Mutational analysis of a minibinder against a MarR family protein

The target was a MarR family protein from Lactobacillales.

Target sequence: MSNLTQEWLNRTREQKKNLELLETRLIEESNITLNEYYVLYFLNISEEKEMRLNDLQLEIGLSQSAMSRMISRMENKNCSLIERHCCMTDRRGIYIGITKSGFLKLKSSQKIVDSIVRKFLN

Starting binder sequence: PPSGRFHLENFTDEDFRRFLRALRARLARAGGPEARQARNEIETAREINRDARPARAARRRRQ

Computed backbone of the complex, before any changes:
């Protein structure tokens, strides 16, 4: 007998476990959360190594308040991973850019992420 | 075009030395996962510096 709720639970439990494992390892070994890793990832793949805060928020999918707190935390680490600035031609926009420390953190964290995600995507 | 905050060619030998000093100090104090983090970051910094040197040379030739 097929039970759609049970099938849904079986699929989503594995995904939830995988995300929890990934974030636990990332925090332990790199001292950033998964969303912080995504911020660095999106900034790095952008053409200019920077994004409008609002565009970045859309990609991450956090509330405005959660996003604001995360950005402030990433700026205020002992070595700032990101920096905000005002574009000289668009004074209404706040832009977030990746720093040299952020790039190092991204690359070292990416090794951790790749090793774990490779198992999930096989 | 607006410049990003980081391009590989802007990573200098001084940046590398600064990162390496900080990372080695962390490794000396660390155990377990923190030590593994510091070792991974040291290796990553070396890779970045290795890639940055030719990128800087190429930029200077364009100038």
């Amino acid at each position: 007998m097929s039970n759609l709720t049970q099938e849904w639970l079986n699929r989503t439990r594995e995904q939830k476990k995988n995300l929890e494992l990934l974030e636990t390892r990332l925090i332990e070994e790199s001292n950033i959360t998964l969303n912080e890793y995504y911020v660095l990832y999106f900034l790095n793949i952008s053409e200019e190594k920077e994004m409008r805060l609002n565009d970045l928020q859309l990609e991450i999918g956090l509330s405005q308040s959660a996003m604001s707190r995360m950005i402030s935390r990433m700026e205020n680490k002992n070595c700032s991973l990101i920096e905000r600035h005002c574009c000289m031609t668009d004074r209404r926009g706040i832009y977030i850019g990746i720093t040299k420390s952020g790039f190092l953190k991204l690359k070292s964290s990416q090794k951790i992420v790749d090793s774990i995600v490779r198992k999930f995507l096989n | 075009p607006p410049s990003g905050r980081f391009h590989l060619e802007n990573f200098t030998d001084e940046d590398f030395r600064r990162f390496l000093r900080a990372l080695r100090a962390r490794l000396a104090r660390a155990g377990g996962p923190e030590a593994r983090q510091a070792r991974n970051e040291i290796e990553t910094a070396r890779e970045i510096n290795r890639d940055a040197r030719p990128a800087r040379a190429a930029r200077r030739r364009r100038q």

All structures and outcomes described here were computed predictions, and none was measured in a laboratory.

The first trial combined the binder mutations S3A, N40L and E41W. S3 had grazed target E48, while on helix 2, N40 had hydrogen-bonded to the backbone of target S108 and E41 had formed a salt bridge with target K105. With these mutations, the binder was predicted to grip the target far worse. It could not be placed reliably, possibly because bulky hydrophobic groups suited this polar patch poorly, and the starting design remained the baseline.

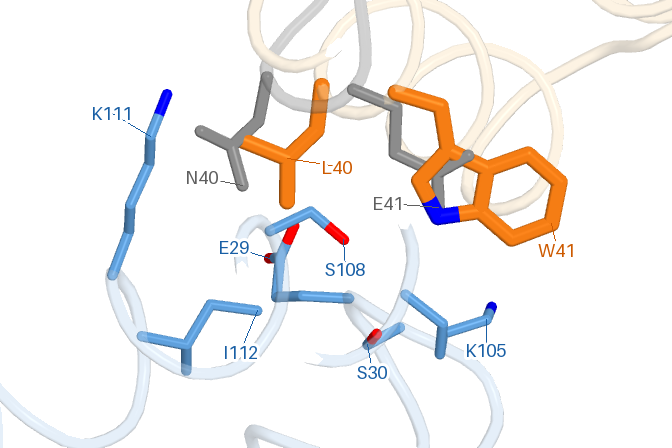
E41W and N40L near target K105 and S108, with old side chains in gray, new ones in orange and target residues in blue. Each close-up shows one of several predicted models, with close polar atoms joined by dashes; the text follows the consensus of the predictions, so the two can differ.

Trial 2 introduced D15L on helix 1, where the aspartate had rested against target K100 and formed a salt bridge with it. Under D15L, predicted binding was far worse. No dependable pose emerged, suggesting that the charge pair, which leucine cannot form, helped anchor the binder.

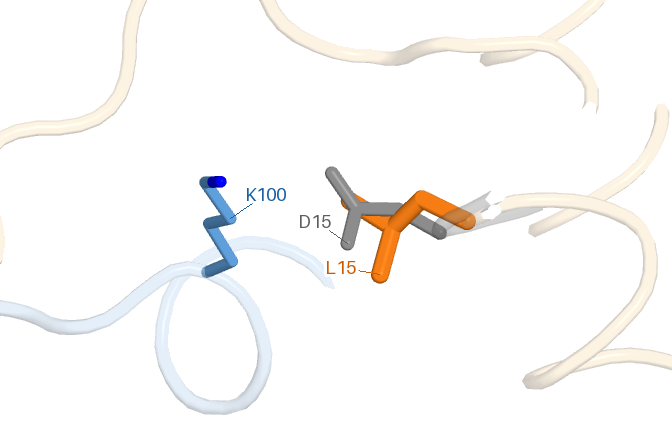
D15L beside target K100.

Trial 3 made E43R on helix 2, at a glutamate that had brushed target K111. For this variant, the computed affinity held steady, and the baseline was kept. The arginine lay near the like charge of K111, while binder R5 gained a salt bridge with target E48. Any repulsion was apparently small or offset.

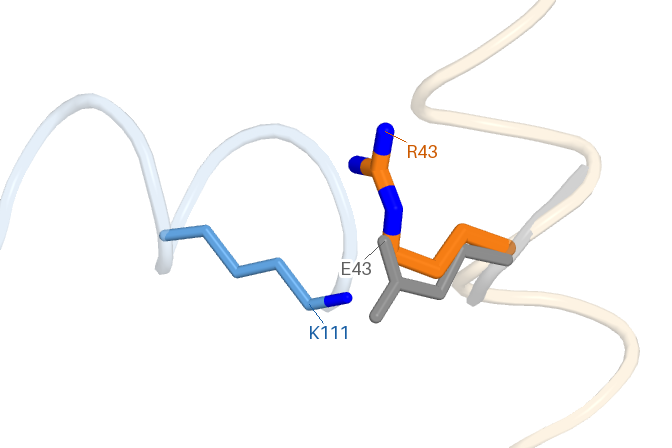
E43R beside target K111.

Trial 4 combined P2V, R5A and A45E. P2 had no stable partner, the loop residue R5 had packed against and hydrogen-bonded to target H85, and A45 had grazed target L104. The model suggested that the set greatly hindered recognition of the target. The binding mode became uncertain, perhaps through loss of the arginine or the arrival of a charge beside hydrophobic L104.

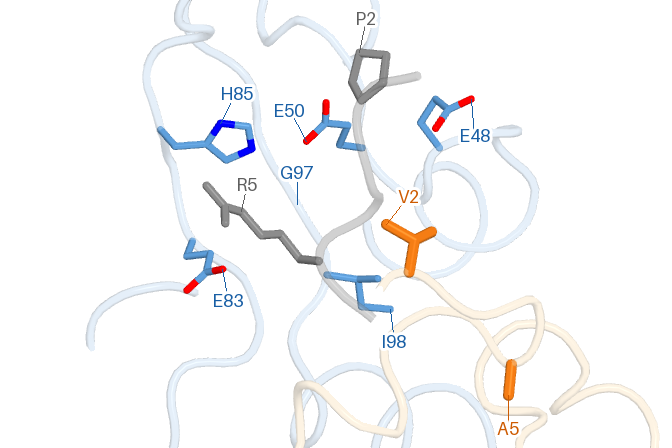
R5A and P2V laid onto the earlier pose, near target E48, E83 and H85.

Trial 5 paired R24E, at a helix 1 position without lasting target contact, with A45L, at the helix 2 alanine bordering target L104. According to the model, the pair likely enhanced binding, and it became the baseline. E24 stayed clear of the target and L45 still only grazed L104, while binder R5 gained a salt bridge with target E48 and binder F19 lost its packing against L104. Leucine may have suited the hydrophobic neighbourhood, but neither mutation was tested alone.

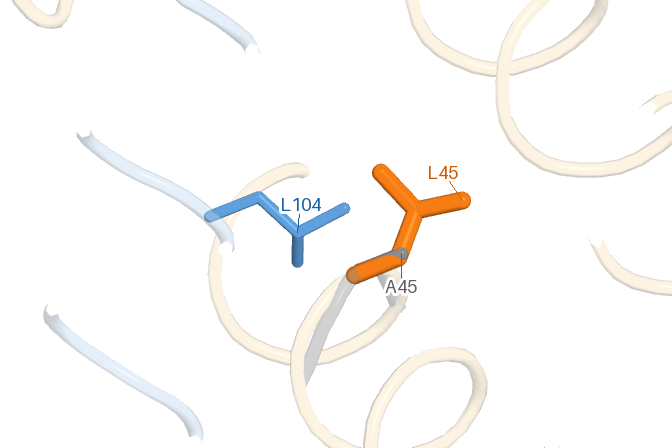
A45L beside target L104.

Trial 6 combined P1I, D15Y and I48Q. P1 had no regular partner, D15 had paired with target K100, and I48 on helix 2 had nestled against target F103, L104 and K107. With these mutations, the binder was expected to grip far worse. No reliable placement was found. Loss of the aspartate, as with D15L, was a plausible cause, as was a polar amide on a hydrophobic patch.

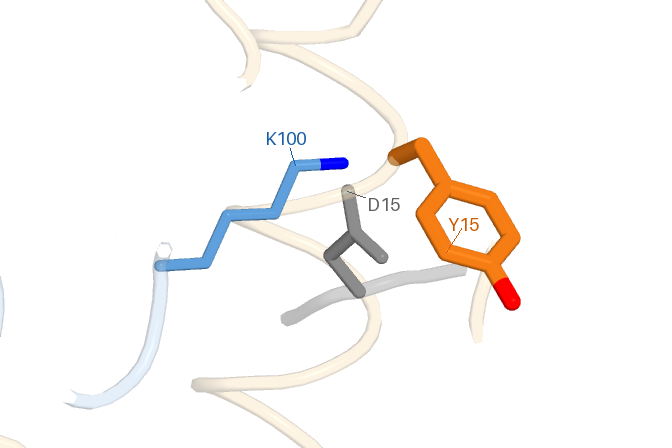
D15Y laid onto the earlier pose, beside target K100.

Trial 7 introduced R5E, N10D and R36Q. R5 had lain against target E48 and K49, forming a salt bridge with the former, N10 had made a backbone hydrogen bond to target K100, and R36 had brushed target E29. Under these mutations, modelled binding was worse. E5 made only a backbone hydrogen bond to K49, D10 kept the bond to K100, and Q36 had no stable contact. Removing positive charge near the target's glutamates probably contributed.

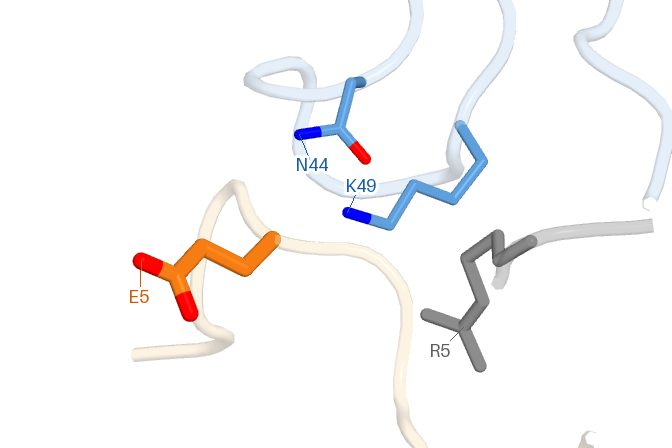
R5E near target N44 and K49, with the old binder laid onto the new pose.

Trial 8 made R46Y, N49H and P54E, all at helix 2 positions lacking steady target contact. For this variant, the predicted affinity improved, and all three were carried forward. The new residues did not engage the target either, so contacts did not explain the gain, although replacing a proline may have steadied the helix.

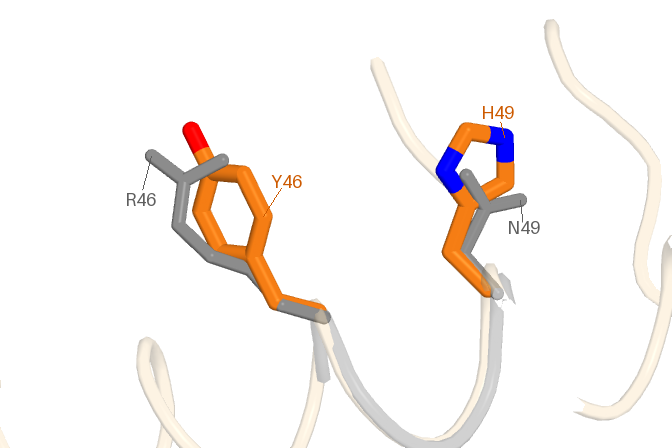
R46Y and N49H, with no target residue close enough to be drawn.

Trial 9 tested R36K on helix 2, where the arginine had skimmed target E28 and E29. The model suggested that it had little effect on recognition, and the baseline stood. Lysine lightly touched E29, presumably offering this acidic patch much the same positive charge.

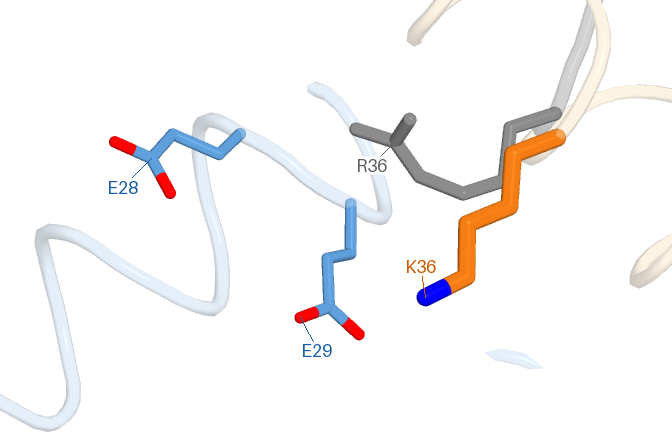
R36K near target E28 and E29.

Trial 10 introduced L45H at the leucine that had grazed target L104. By the model's account, it likely diminished binding greatly. Histidine actually packed more fully against L104, so the cost probably lay in setting a polar ring against a hydrophobic side chain.

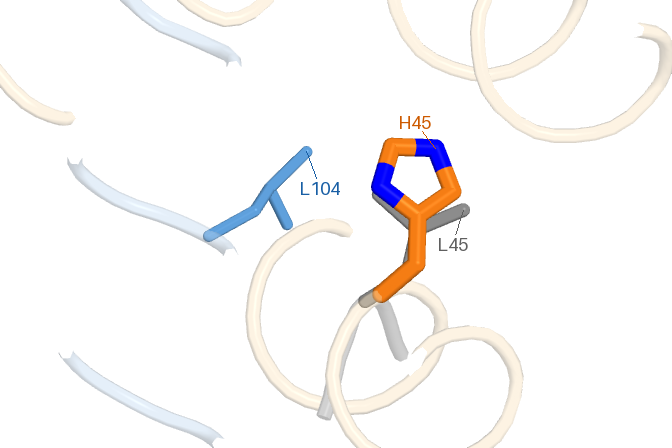
L45H beside target L104.

Trial 11 made G4H at a loop glycine in faint contact with target E83. With G4H, the binder was predicted to grip about the same, and the mutation was not retained. The histidine leaned on target H85, a contact that seemingly added little.

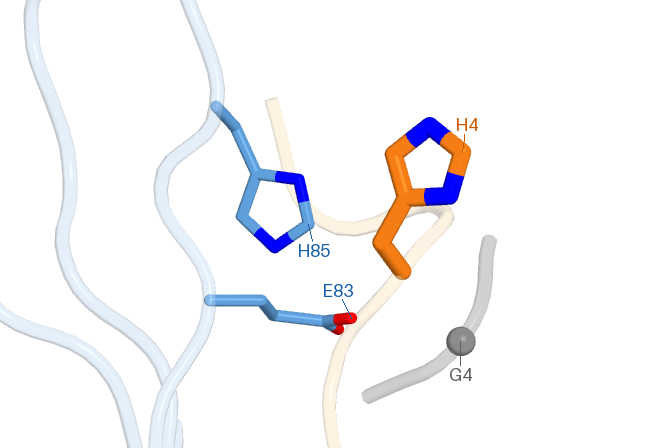
G4H near target E83 and H85.

Trial 12 tested F11V in the loop, where the phenylalanine had lain against target K100. Under F11V, computed binding was worse. Valine still met K100, and binder F6 gained packing against target I98, but the small branched side chain probably covered the lysine's hydrocarbon stem less well than the ring had.

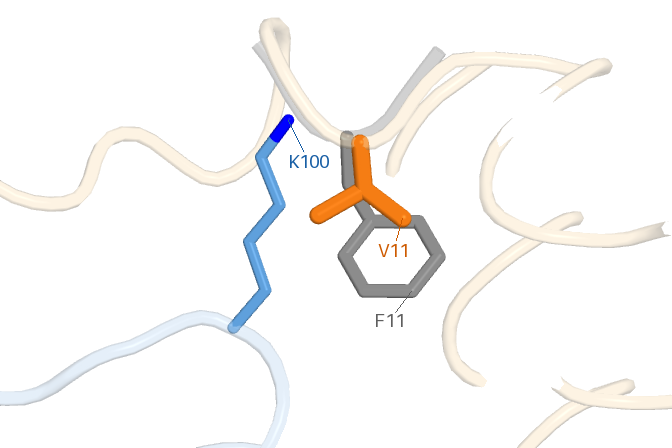
F11V beside target K100.

Trial 13 combined R5D, Q37N and T44K. R5 had paired with target E48. On helix 2, Q37 had hydrogen-bonded to the backbone of target E28 and rested on E29 and S30, while T44 had sat among target L104, K107 and S108, hydrogen-bonding to K111. For this variant, the predicted affinity declined sharply. The model settled on no clear pose. Aspartate may have repelled E48, asparagine may have fallen short of E28, and lysine may have crowded an already positive site.

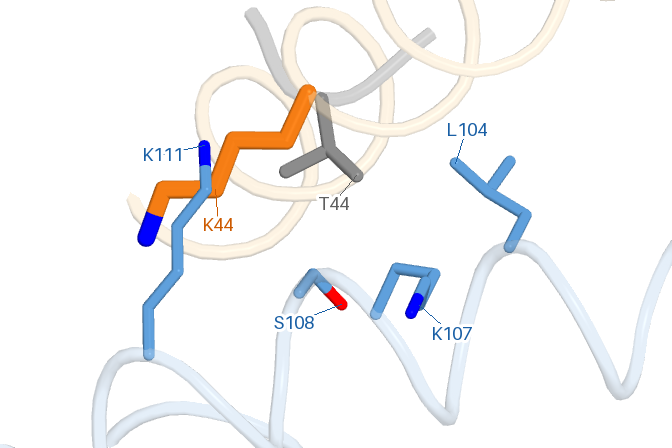
T44K laid onto the earlier pose, among target L104, K107, S108 and K111.

Trial 14 paired N10Q with L45M. The loop residue N10 had made a backbone hydrogen bond to target K100, and L45 had brushed target L104. The model suggested that the pair hindered recognition. Q10 preserved the bond and M45 packed against L104, so the contacts offered no clear reason for the decline.

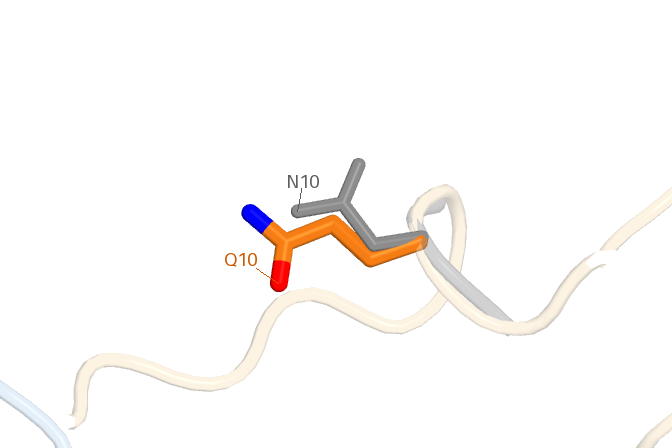
N10Q, with no target residue close enough to be drawn.

Trial 15 introduced L8F at a loop leucine resting on target F103. According to the model, it likely had no appreciable effect on binding, and leucine was kept. F8 met the same partner and binder F19 regained contact with target L104, suggesting that either hydrophobic residue could serve at position 8.

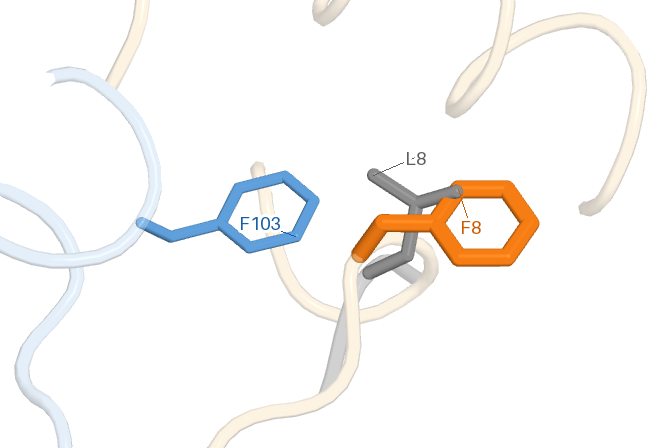
L8F beside target F103.

Trial 16 made F11H, again replacing the ring that had lain against target K100. With F11H, the binder was predicted to grip far worse. It could no longer be positioned with confidence. Together with F11V, this implied that the site needed both size and hydrophobicity, which a polar ring could not supply.

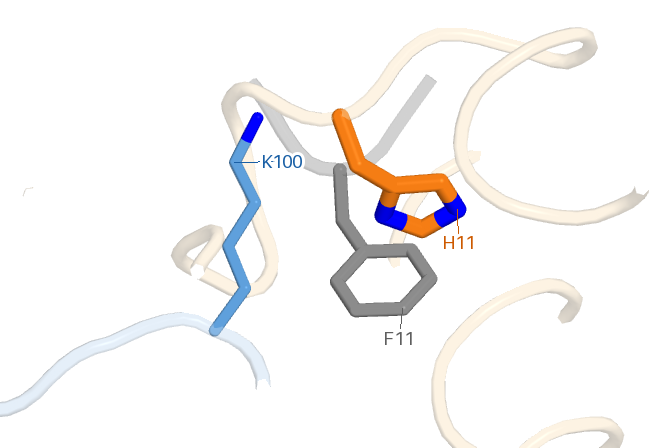
F11H laid onto the earlier pose, beside target K100.

Trial 17 tested E41Q, at the glutamate that had formed a salt bridge with target K105. Under E41Q, modelled binding was better, and the variant became the baseline. Glutamine gave up the bridge and only grazed target L104, K105 and S108. These contacts did not account for the gain, though a neutral amide may have been cheaper to shield from water than a charge.

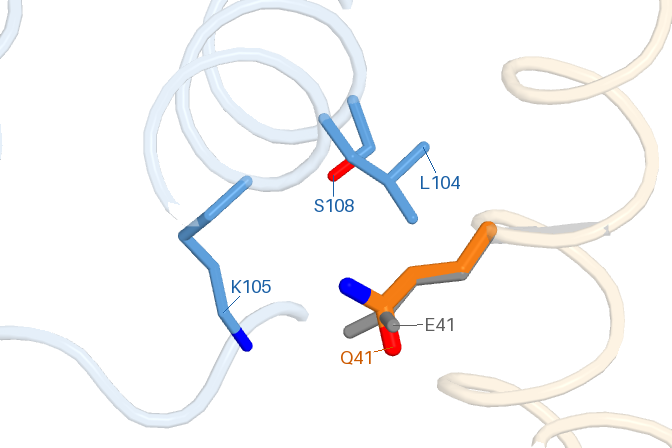
E41Q near target L104, K105 and S108.

Trial 18 combined P1F and T44W. P1 had no lasting contact, whereas T44 had fitted against target L104, K107 and S108 and hydrogen-bonded to K111. For this variant, the expected affinity declined steeply, and the baseline stood. No trustworthy pose remained. As with T44K, a large residue may have overfilled the threonine's site, although neither substitution was tested alone.

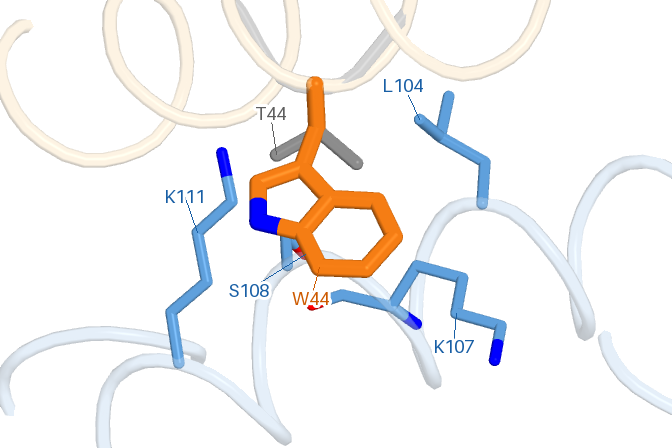
T44W laid onto the earlier pose, among target L104, K107, S108 and K111.

The best design was that of trial 17, carrying R24E, E41Q, A45L, R46Y, N49H and P54E. It was predicted to bind far better than the starting design, with a confidently modelled interface.

Final binder sequence: PPSGRFHLENFTDEDFRRFLRALEARLARAGGPEARQARNQIETLYEIHRDAREARAARRRRQ

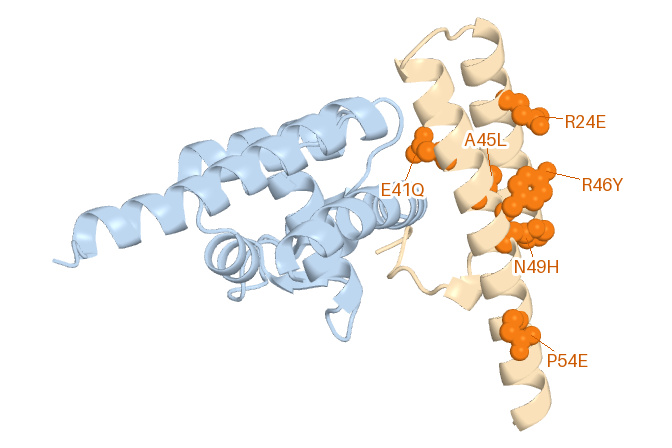
The final complex, with the target in pale blue, the binder in pale orange and side chains that differ from the start as orange spheres.

Overall, the predictions favored a binder that surrounded target K100 with an aspartate at position 15, a large hydrophobic ring at 11, further packing from F6 and F19, and a backbone hydrogen bond from N10. Target F103 and L104 were met by hydrophobic side chains, namely binder I48, leucine or phenylalanine at 8 and, more lightly, leucine at 45. Around this core, binder R5, R36 and E47 formed salt bridges with target E48, E29 and K111, respectively, and lysine served about as well at 36. Binder Q37 reached the backbone of target E28, the small polar T44 fitted against the target helix, and glutamine was preferred to glutamate at 41.

The predictions disfavored losing the binder's charge at 15, putting a smaller or more polar residue at 11, and placing histidine at 45. Less certainly, because these mutations came in groups, they also disfavored bulky residues at 44, a polar residue at 48 and removal of R5. Added contacts alone did not ensure better predicted binding, whereas changes to helix 2 away from the interface could improve it.